Mutating a nanobody against a Paracoccaceae L,D-TPase domain protein

The starting design is a nanobody (VHH) lying against a patch of strands on an L,D-TPase catalytic domain-containing protein from Paracoccaceae. Every structure here, like every gain, loss or neutral result, is a computational estimate and not a measurement.

Target sequence: MMRPVLAFALMLALCLPAPSAQANINASSPEITQLLLDKSERTLYLLNGRTAVRKYRVDLGTNPEGHKRFRGDGRTPEGLYYITHRNPNSNFFLSLGISYPNAADRAHARRQGRDPGGDIFIHGRGARVQNPPPDWTRGCAAVTDSEMAEIFDLVRPGTPIFIKP

Starting design: QWQLVESGGGLVQAGGSLRLSCTASGFAFSKAVMGWYRQTAGNEREWVALIFPGGFIIYADSVKGRFTISRDNAKNTVYLQMNSLKPEDTAVYYCTAIVPILRGRTQEEYWGQGTPVTVSS

The two are predicted to dock like this:
Amino acid sequence: MMRPVLAFALMLALCLPAPSAQANINASSPEITQLLLDKSERTLYLLNGRTAVRKYRVDLGTNPEGHKRFRGDGRTPEGLYYITHRNPNSNFFLSLGISYPNAADRAHARRQGRDPGGDIFIHGRGARVQNPPPDWTRGCAAVTDSEMAEIFDLVRPGTPIFIKP
Amino acid sequence: QWQLVESGGGLVQAGGSLRLSCTASGFAFSKAVMGWYRQTAGNEREWVALIFPGGFIIYADSVKGRFTISRDNAKNTVYLQMNSLKPEDTAVYYCTAIVPILRGRTQEEYWGQGTPVTVSS
């Protein structure tokens, strides 16, 4: 008599803790901690810590040497910036905003009575740009649409970018 | 309120060494890009070394191989070890912290007061 008591105690022992089998779900997209745009190499690196995870050939502005100072100078900025926002509705397919002008850029332009410009992005080509010449932008860093889709998926607003001469 | 407190500057003979320190408070140090800039009289500030939250490091070509930047997130401190100093390294050295602000699409740039370094020949 009282086999139900042993079965009841055995049923309580079957209340196991939560499973720990979620380790494999961490093997997804790599984390990107910063970007490096090397202007002289025409290369954009997506980095995780010290490791280059991705690299892409980029086109720069039509005046690709030297730091952007003013609106319309065709230059790509140099220095430390960050990714400001994501735009999935770009005329260039997809784009990520870069935080040009920074405080120093604005101050330099103000001393000259000039407009520093803005609207600097990493972007694709979109439907209207086919077979562009090298360095075809007004100052943005451009990749192919397929490359931009990957960058857009991997890079978040707030990510730092260093733009090296 | 944020704070950057620099120390370790001074007068040194050419070929000598100095170690600069910068202790931070009032912001998320471990998330900041930390670095050192320098300024000579009559010139704009120029970057010297930057260290990113994930440990990626960039040096100016003029200091590569002689200067070493490091950070200790537990102490909220960034260091610049300056070896093989040259008279042209004479400058005011500034600690900087750059913290991205997602809203408003700007970054916060914090600067220390500067610490003078003089390298005599």

Numbering is sequential along each chain, with no antibody scheme. Binder V33, L50, F52 and I98 gather around target L80, while binder W47, L50 and I58 cover target F162. In CDR2, F52 and F56 rest on target Q34, and the G55 backbone hydrogen bonds to target R50. In CDR3, the backbone of residues 105 to 107 hydrogen bonds to target Y82. Framework E44 forms a salt bridge with target R111. Each step mutates the best design so far, called the template.

Step 1 is Q to A at position 107, in CDR3, and predicted binding is much stronger. Alanine keeps the backbone hydrogen bond and packing with target Y82 and also meets target G158. The pose shifts: binder Y37 hydrogen bonds to the backbone of target L80, binder R45 reaches target A104, and binder I98 reaches target Y82, although the salt bridge to target R111 opens. Removing a polar amide may let the loop settle better against the tyrosine. This variant becomes the template.

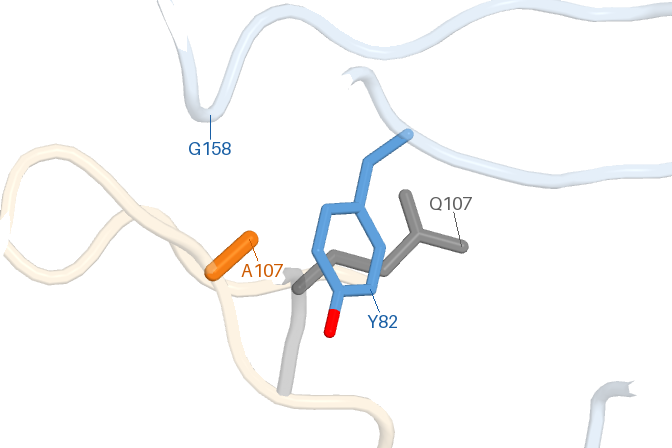
Q to A at position 107 beside target Y82 and G158, with the old binder laid onto the new pose, the old side chain gray, the new one orange and target residues blue. Each close-up shows one of several predicted models, with close polar atoms joined by dashes; the text follows the consensus of the predictions, so the two can differ.

Step 2 combines L to F at position 50, F to L at position 52, G to Y at position 55 and I to S at position 98. It scores far below the template. In CDR2, F50 keeps the leucine's partners, L52 loses target L80, and Y55 finds no lasting contact. Binder S98 hydrogen bonds to target Y82 but also leaves L80, and the shifted pose breaks the bond from binder Y37. Stripping cover from the nonpolar target L80 is a plausible cost, though no single mutation can be blamed.

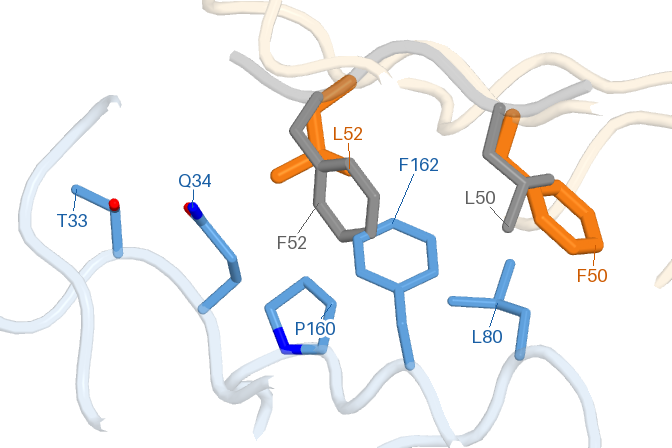
F to L at position 52 and L to F at position 50, with target T33, Q34, L80, P160 and F162.

Step 3, R to G at position 105 in CDR3, is predicted to be damaging. The arginine only grazes target P157 and G158, and glycine is just as loosely placed near target I83, T84 and P157. These contacts explain little. Binder K64 does come close to target K164, which may add some repulsion. The template stays.

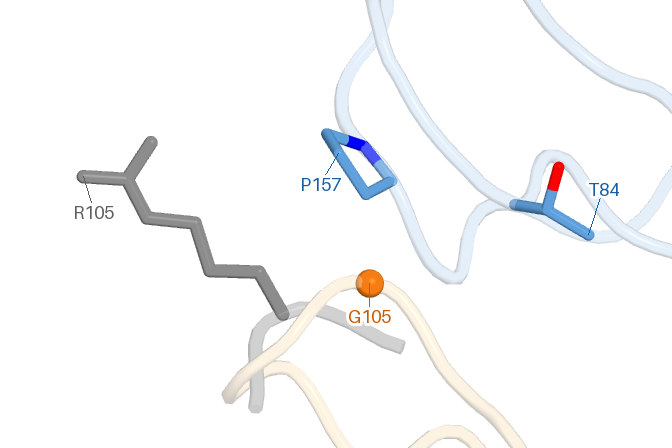
R to G at position 105, near target T84 and P157.

In step 4, L to Q at position 50 makes predicted binding weaker. Glutamine still lies on target L80 and F162, but it puts a polar amide against two side chains that cannot hydrogen bond to it, probably an unfavorable exchange for water. Nearby, binder F52 slips off target L80. Leucine is retained.

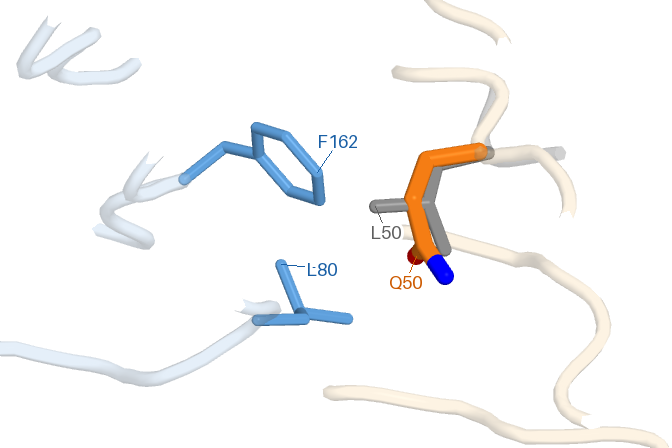
L to Q at position 50, with target L80 and F162.

Step 5 brings F to R at position 56, I to L at position 58, I to P at position 98 and T to S at position 106. The variant is far inferior by the score and is dropped. It has no reliable pose, so new contacts cannot be read. In the template, binder F56 lies on target Q34 and L47, binder I58 on target F162, and binder I98 on target L80 and Y82, while binder T106 is marginal. Disturbing several packing sites together may be too much, and proline could also distort the base of CDR3.

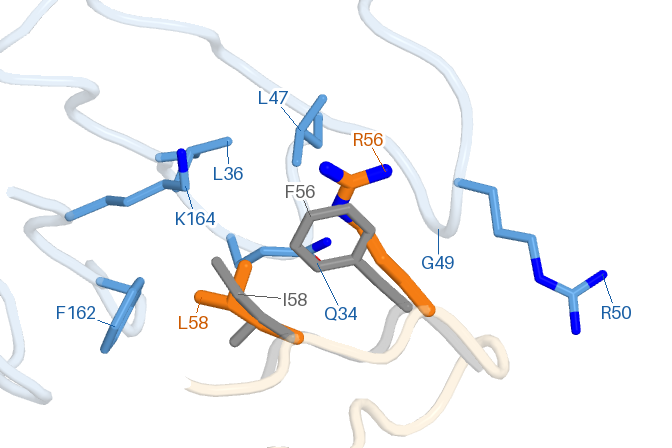
F to R at position 56 and I to L at position 58, laid onto the earlier pose beside target Q34, L36, L47, R50 and F162.

Step 6, I to F at position 98, is predicted to be advantageous. Isoleucine touches target L80 and Y82, and the ring extends this to target Y81 and P160. Binder T106 also settles on target Y82. The broader nonpolar coverage appears to outweigh lost contacts from binder Y37 and L50 to target L80, and from binder R45 to target A104. The template now carries F98 and A107.

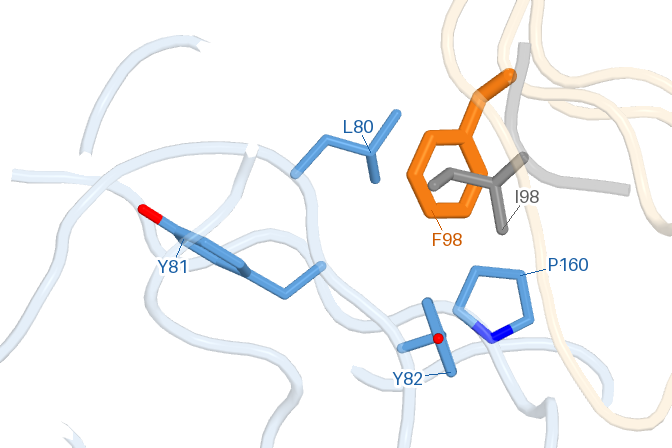
I to F at position 98, among target L80, Y81, Y82 and P160.

Step 7 is A to F at position 107, which scores level with the template. The ring keeps target Y82 and adds target G158 and P160, with no net benefit. The site evidently has room for a large residue, which suggests that size was not the original glutamine's drawback. Alanine stays.

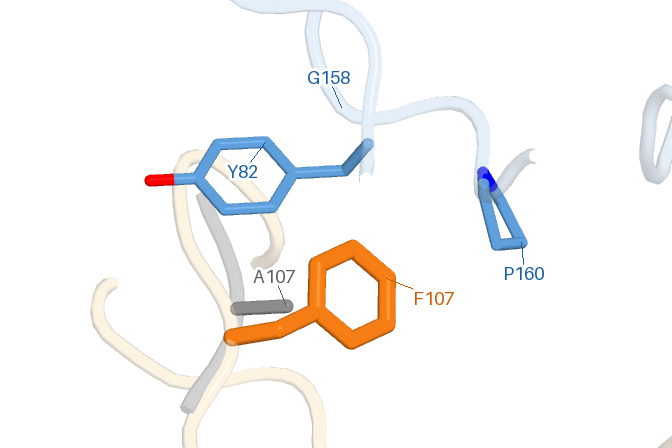
A to F at position 107, with target Y82, G158 and P160.

With V to I at position 33 in CDR1, step 8 scores below the template. Isoleucine keeps target L80 and adds target P160, and binder D61 gains a salt bridge with target K164. However, binder F98 loses target Y81 and Y82, and binder F52 loses target L80. The extra carbon may crowd its aromatic neighbors. Valine is kept.

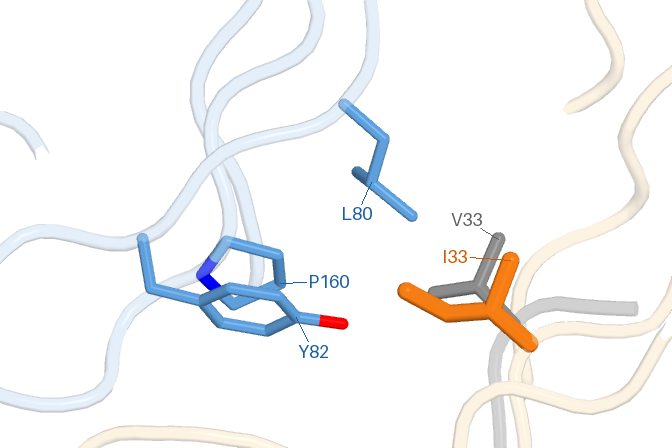
V to I at position 33, with target L80, Y82 and P160.

Step 9 joins G to Y at position 55, I to Q at position 58, F to E at position 98 and R to I at position 105. Predicted binding is much weaker, and the template stands. Binder Y55 keeps the backbone bond to target R50, and binder Q58 trades packing on target K164 for a hydrogen bond. Binder E98 holds only target L80, while binder I105 lacks the backbone hydrogen bond that arginine makes to target G158 in this template. A carboxylate on the nonpolar patch is a likely cost, but its share is not isolated.

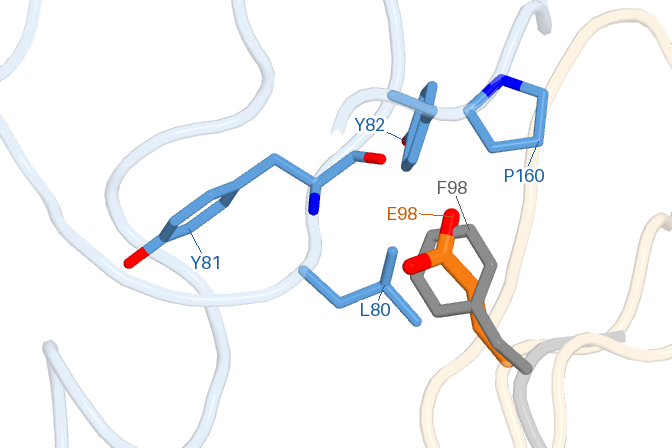
F to E at position 98, with target L80, Y81, Y82 and P160.

Step 10, P to R at position 100 in CDR3, is predicted to be tolerated, with no real gain. Proline has no stable partner, whereas arginine lies on target G158 and hydrogen bonds to the backbone of target P157 and G158. The cost of ordering and desolvating a long charged side chain may cancel those bonds. The template is unchanged.

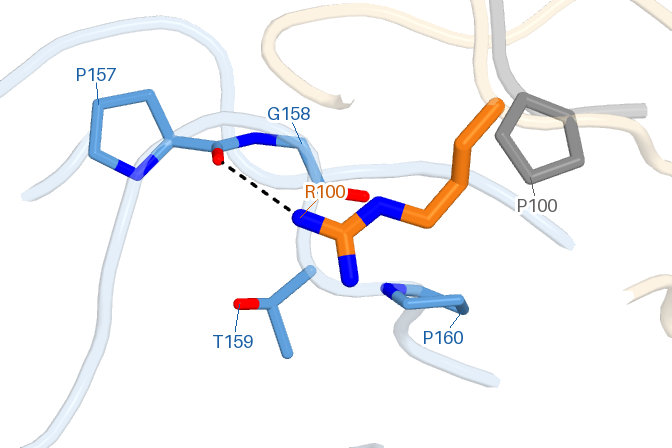
P to R at position 100, beside target P157, G158, T159 and P160.

In step 11, I to L at position 58 is inferior by the score. Leucine keeps target L36 and F162 but misses target K164, and binder G55 loses its bond to target R50. The two side chains are isomers, so shape seems to matter here, perhaps because isoleucine's branching better suits this stretch of CDR2. Isoleucine remains.

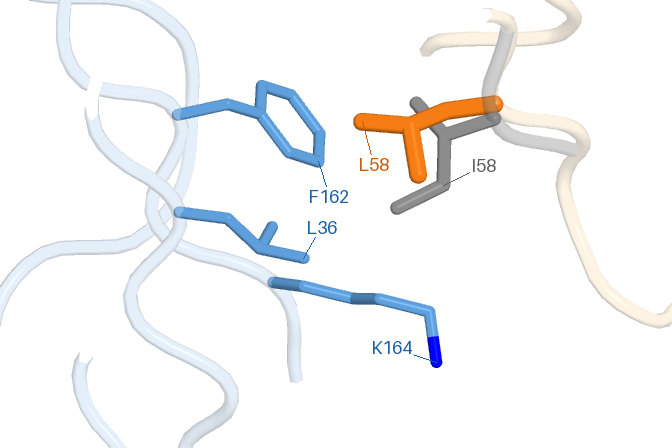
I to L at position 58, with target L36, F162 and K164.

Step 12 is R to F at position 105, predicted to be severely damaging. The ring settles on target T84, P157 and G158, but the backbone hydrogen bond to G158 disappears. Binder F98 also loses target Y81 and Y82, and binder T106 loses target Y82. The new packing may draw CDR3 away from more valuable contacts. The mutation is discarded.

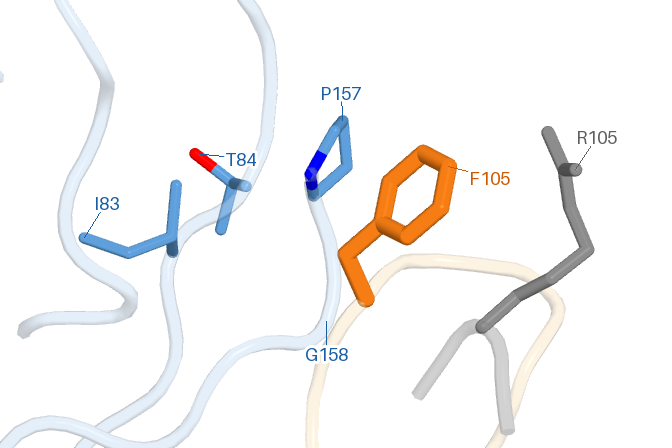
R to F at position 105 near target I83, T84, P157 and G158, with the old binder laid onto the new pose.

Step 13 combines F to L at position 56, P to R at position 100, L to R at position 102 and E to Q at position 109. It scores above the template and replaces it. Binder position 56 moves from target L47 and R50 to target Q34. Binder R100 hydrogen bonds to the backbone of target G158 and lies on G158 and P160. Binder position 102 has no lasting contact either way, and position 109 goes from brushing target N102 to brushing target L80. Binder V33 and F52 release target L80, and binder G55 loses its bond to target R50. The contacts do not clearly explain the gain, and since R100 alone is neutral, the credit goes to the set.

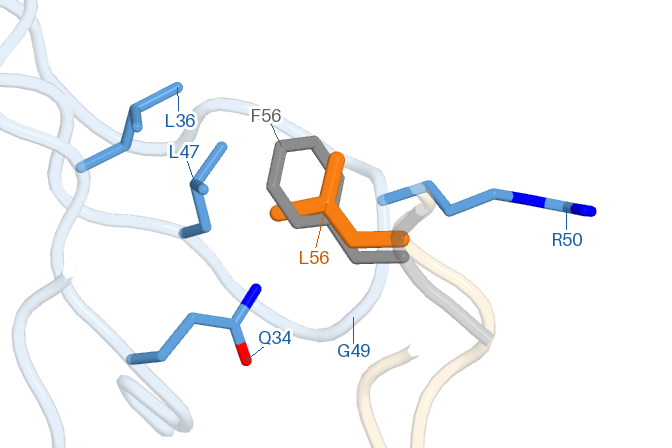
F to L at position 56, with target Q34, L36, L47, G49 and R50.

Step 14, G to L at position 104 in CDR3, leaves predicted binding about the same. Glycine skims target P157 and G158, and leucine makes no steady contact, so the added side chain seems to have little to do. It is not carried forward.

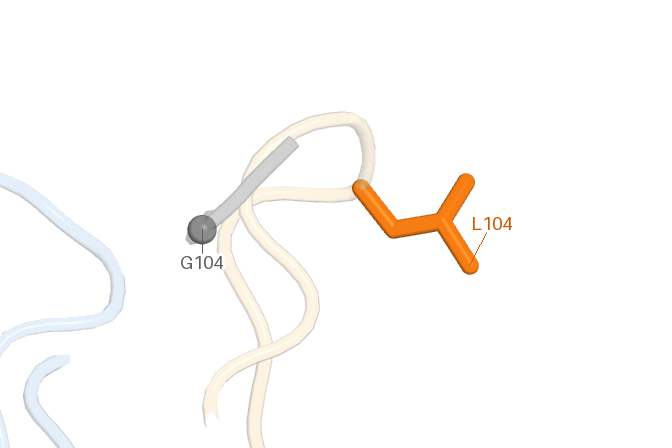
G to L at position 104, with the old binder laid onto the new pose and no target residue near enough to draw.

Step 15 is F to T at position 52, and it scores far below the template. Phenylalanine rests on target Q34, whereas the threonine variant cannot be placed with confidence. That contact alone hardly explains so large a drop, so the ring may also support the surrounding binder surface. Phenylalanine stays.

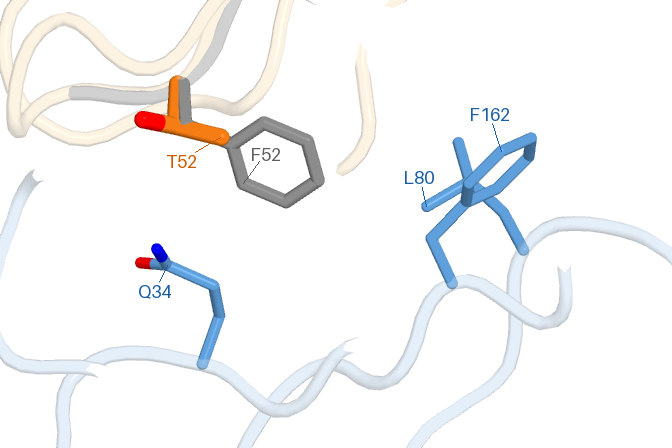
F to T at position 52, laid onto the earlier pose beside target Q34, L80 and F162.

In step 16, F to M at position 98 is predicted to be neutral. Methionine keeps target L80, Y81 and Y82 but not P160. Binder F52 regains target L80, while binder W47 and I58 leave target K164. A long nonpolar side chain can apparently stand in for the ring. The template keeps F98.

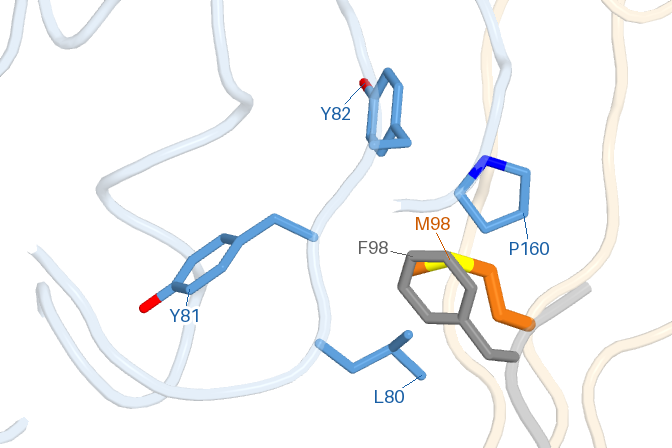
F to M at position 98, among target L80, Y81, Y82 and P160.

The best design is the template from step 13, which differs from the start by L56, F98, R100, R102, A107 and Q109. Its predicted binding is much stronger than the starting design's, and its interface is modelled with confidence.

Final design: QWQLVESGGGLVQAGGSLRLSCTASGFAFSKAVMGWYRQTAGNEREWVALIFPGGLIIYADSVKGRFTISRDNAKNTVYLQMNSLKPEDTAVYYCTAFVRIRRGRTAEQYWGQGTPVTVSS

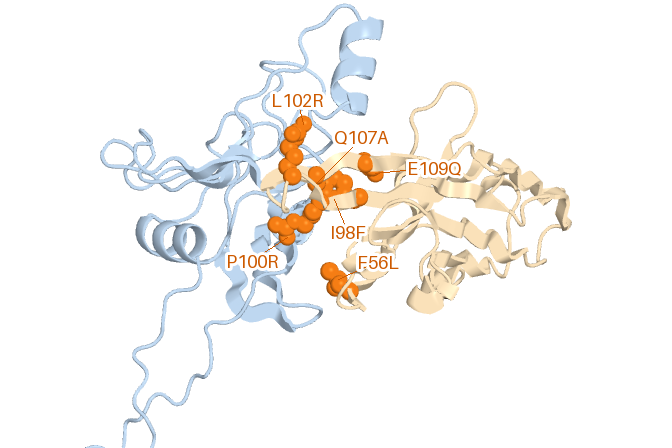
The whole final complex, with the target pale blue, the binder pale orange and side chains that differ from the start as orange spheres.

The predictions favor a binder that covers target L80, Y82, P160 and F162 with well-fitted nonpolar side chains. On the binder, that means F or M at 98, A or F at 107, L at 50, F at 52, I at 58 and V at 33. Framework W47 on target F162 and framework E44 paired with target R111 also carry the modelled interface, though neither is varied. Beside target G158, the predictions favor binder R105 with its backbone hydrogen bond, while binder R100 brings a gain only in company with L56, R102 and Q109.

They disfavor glutamine at binder positions 50 and 107, threonine at 52, and glycine or phenylalanine at 105. Polar residues and proline at 98 are suspect too, though seen only alongside other mutations. Even conservative changes at 33 and 58 weaken predicted binding, and extra packing is best avoided when it pulls binder position 98 off target Y81 and Y82.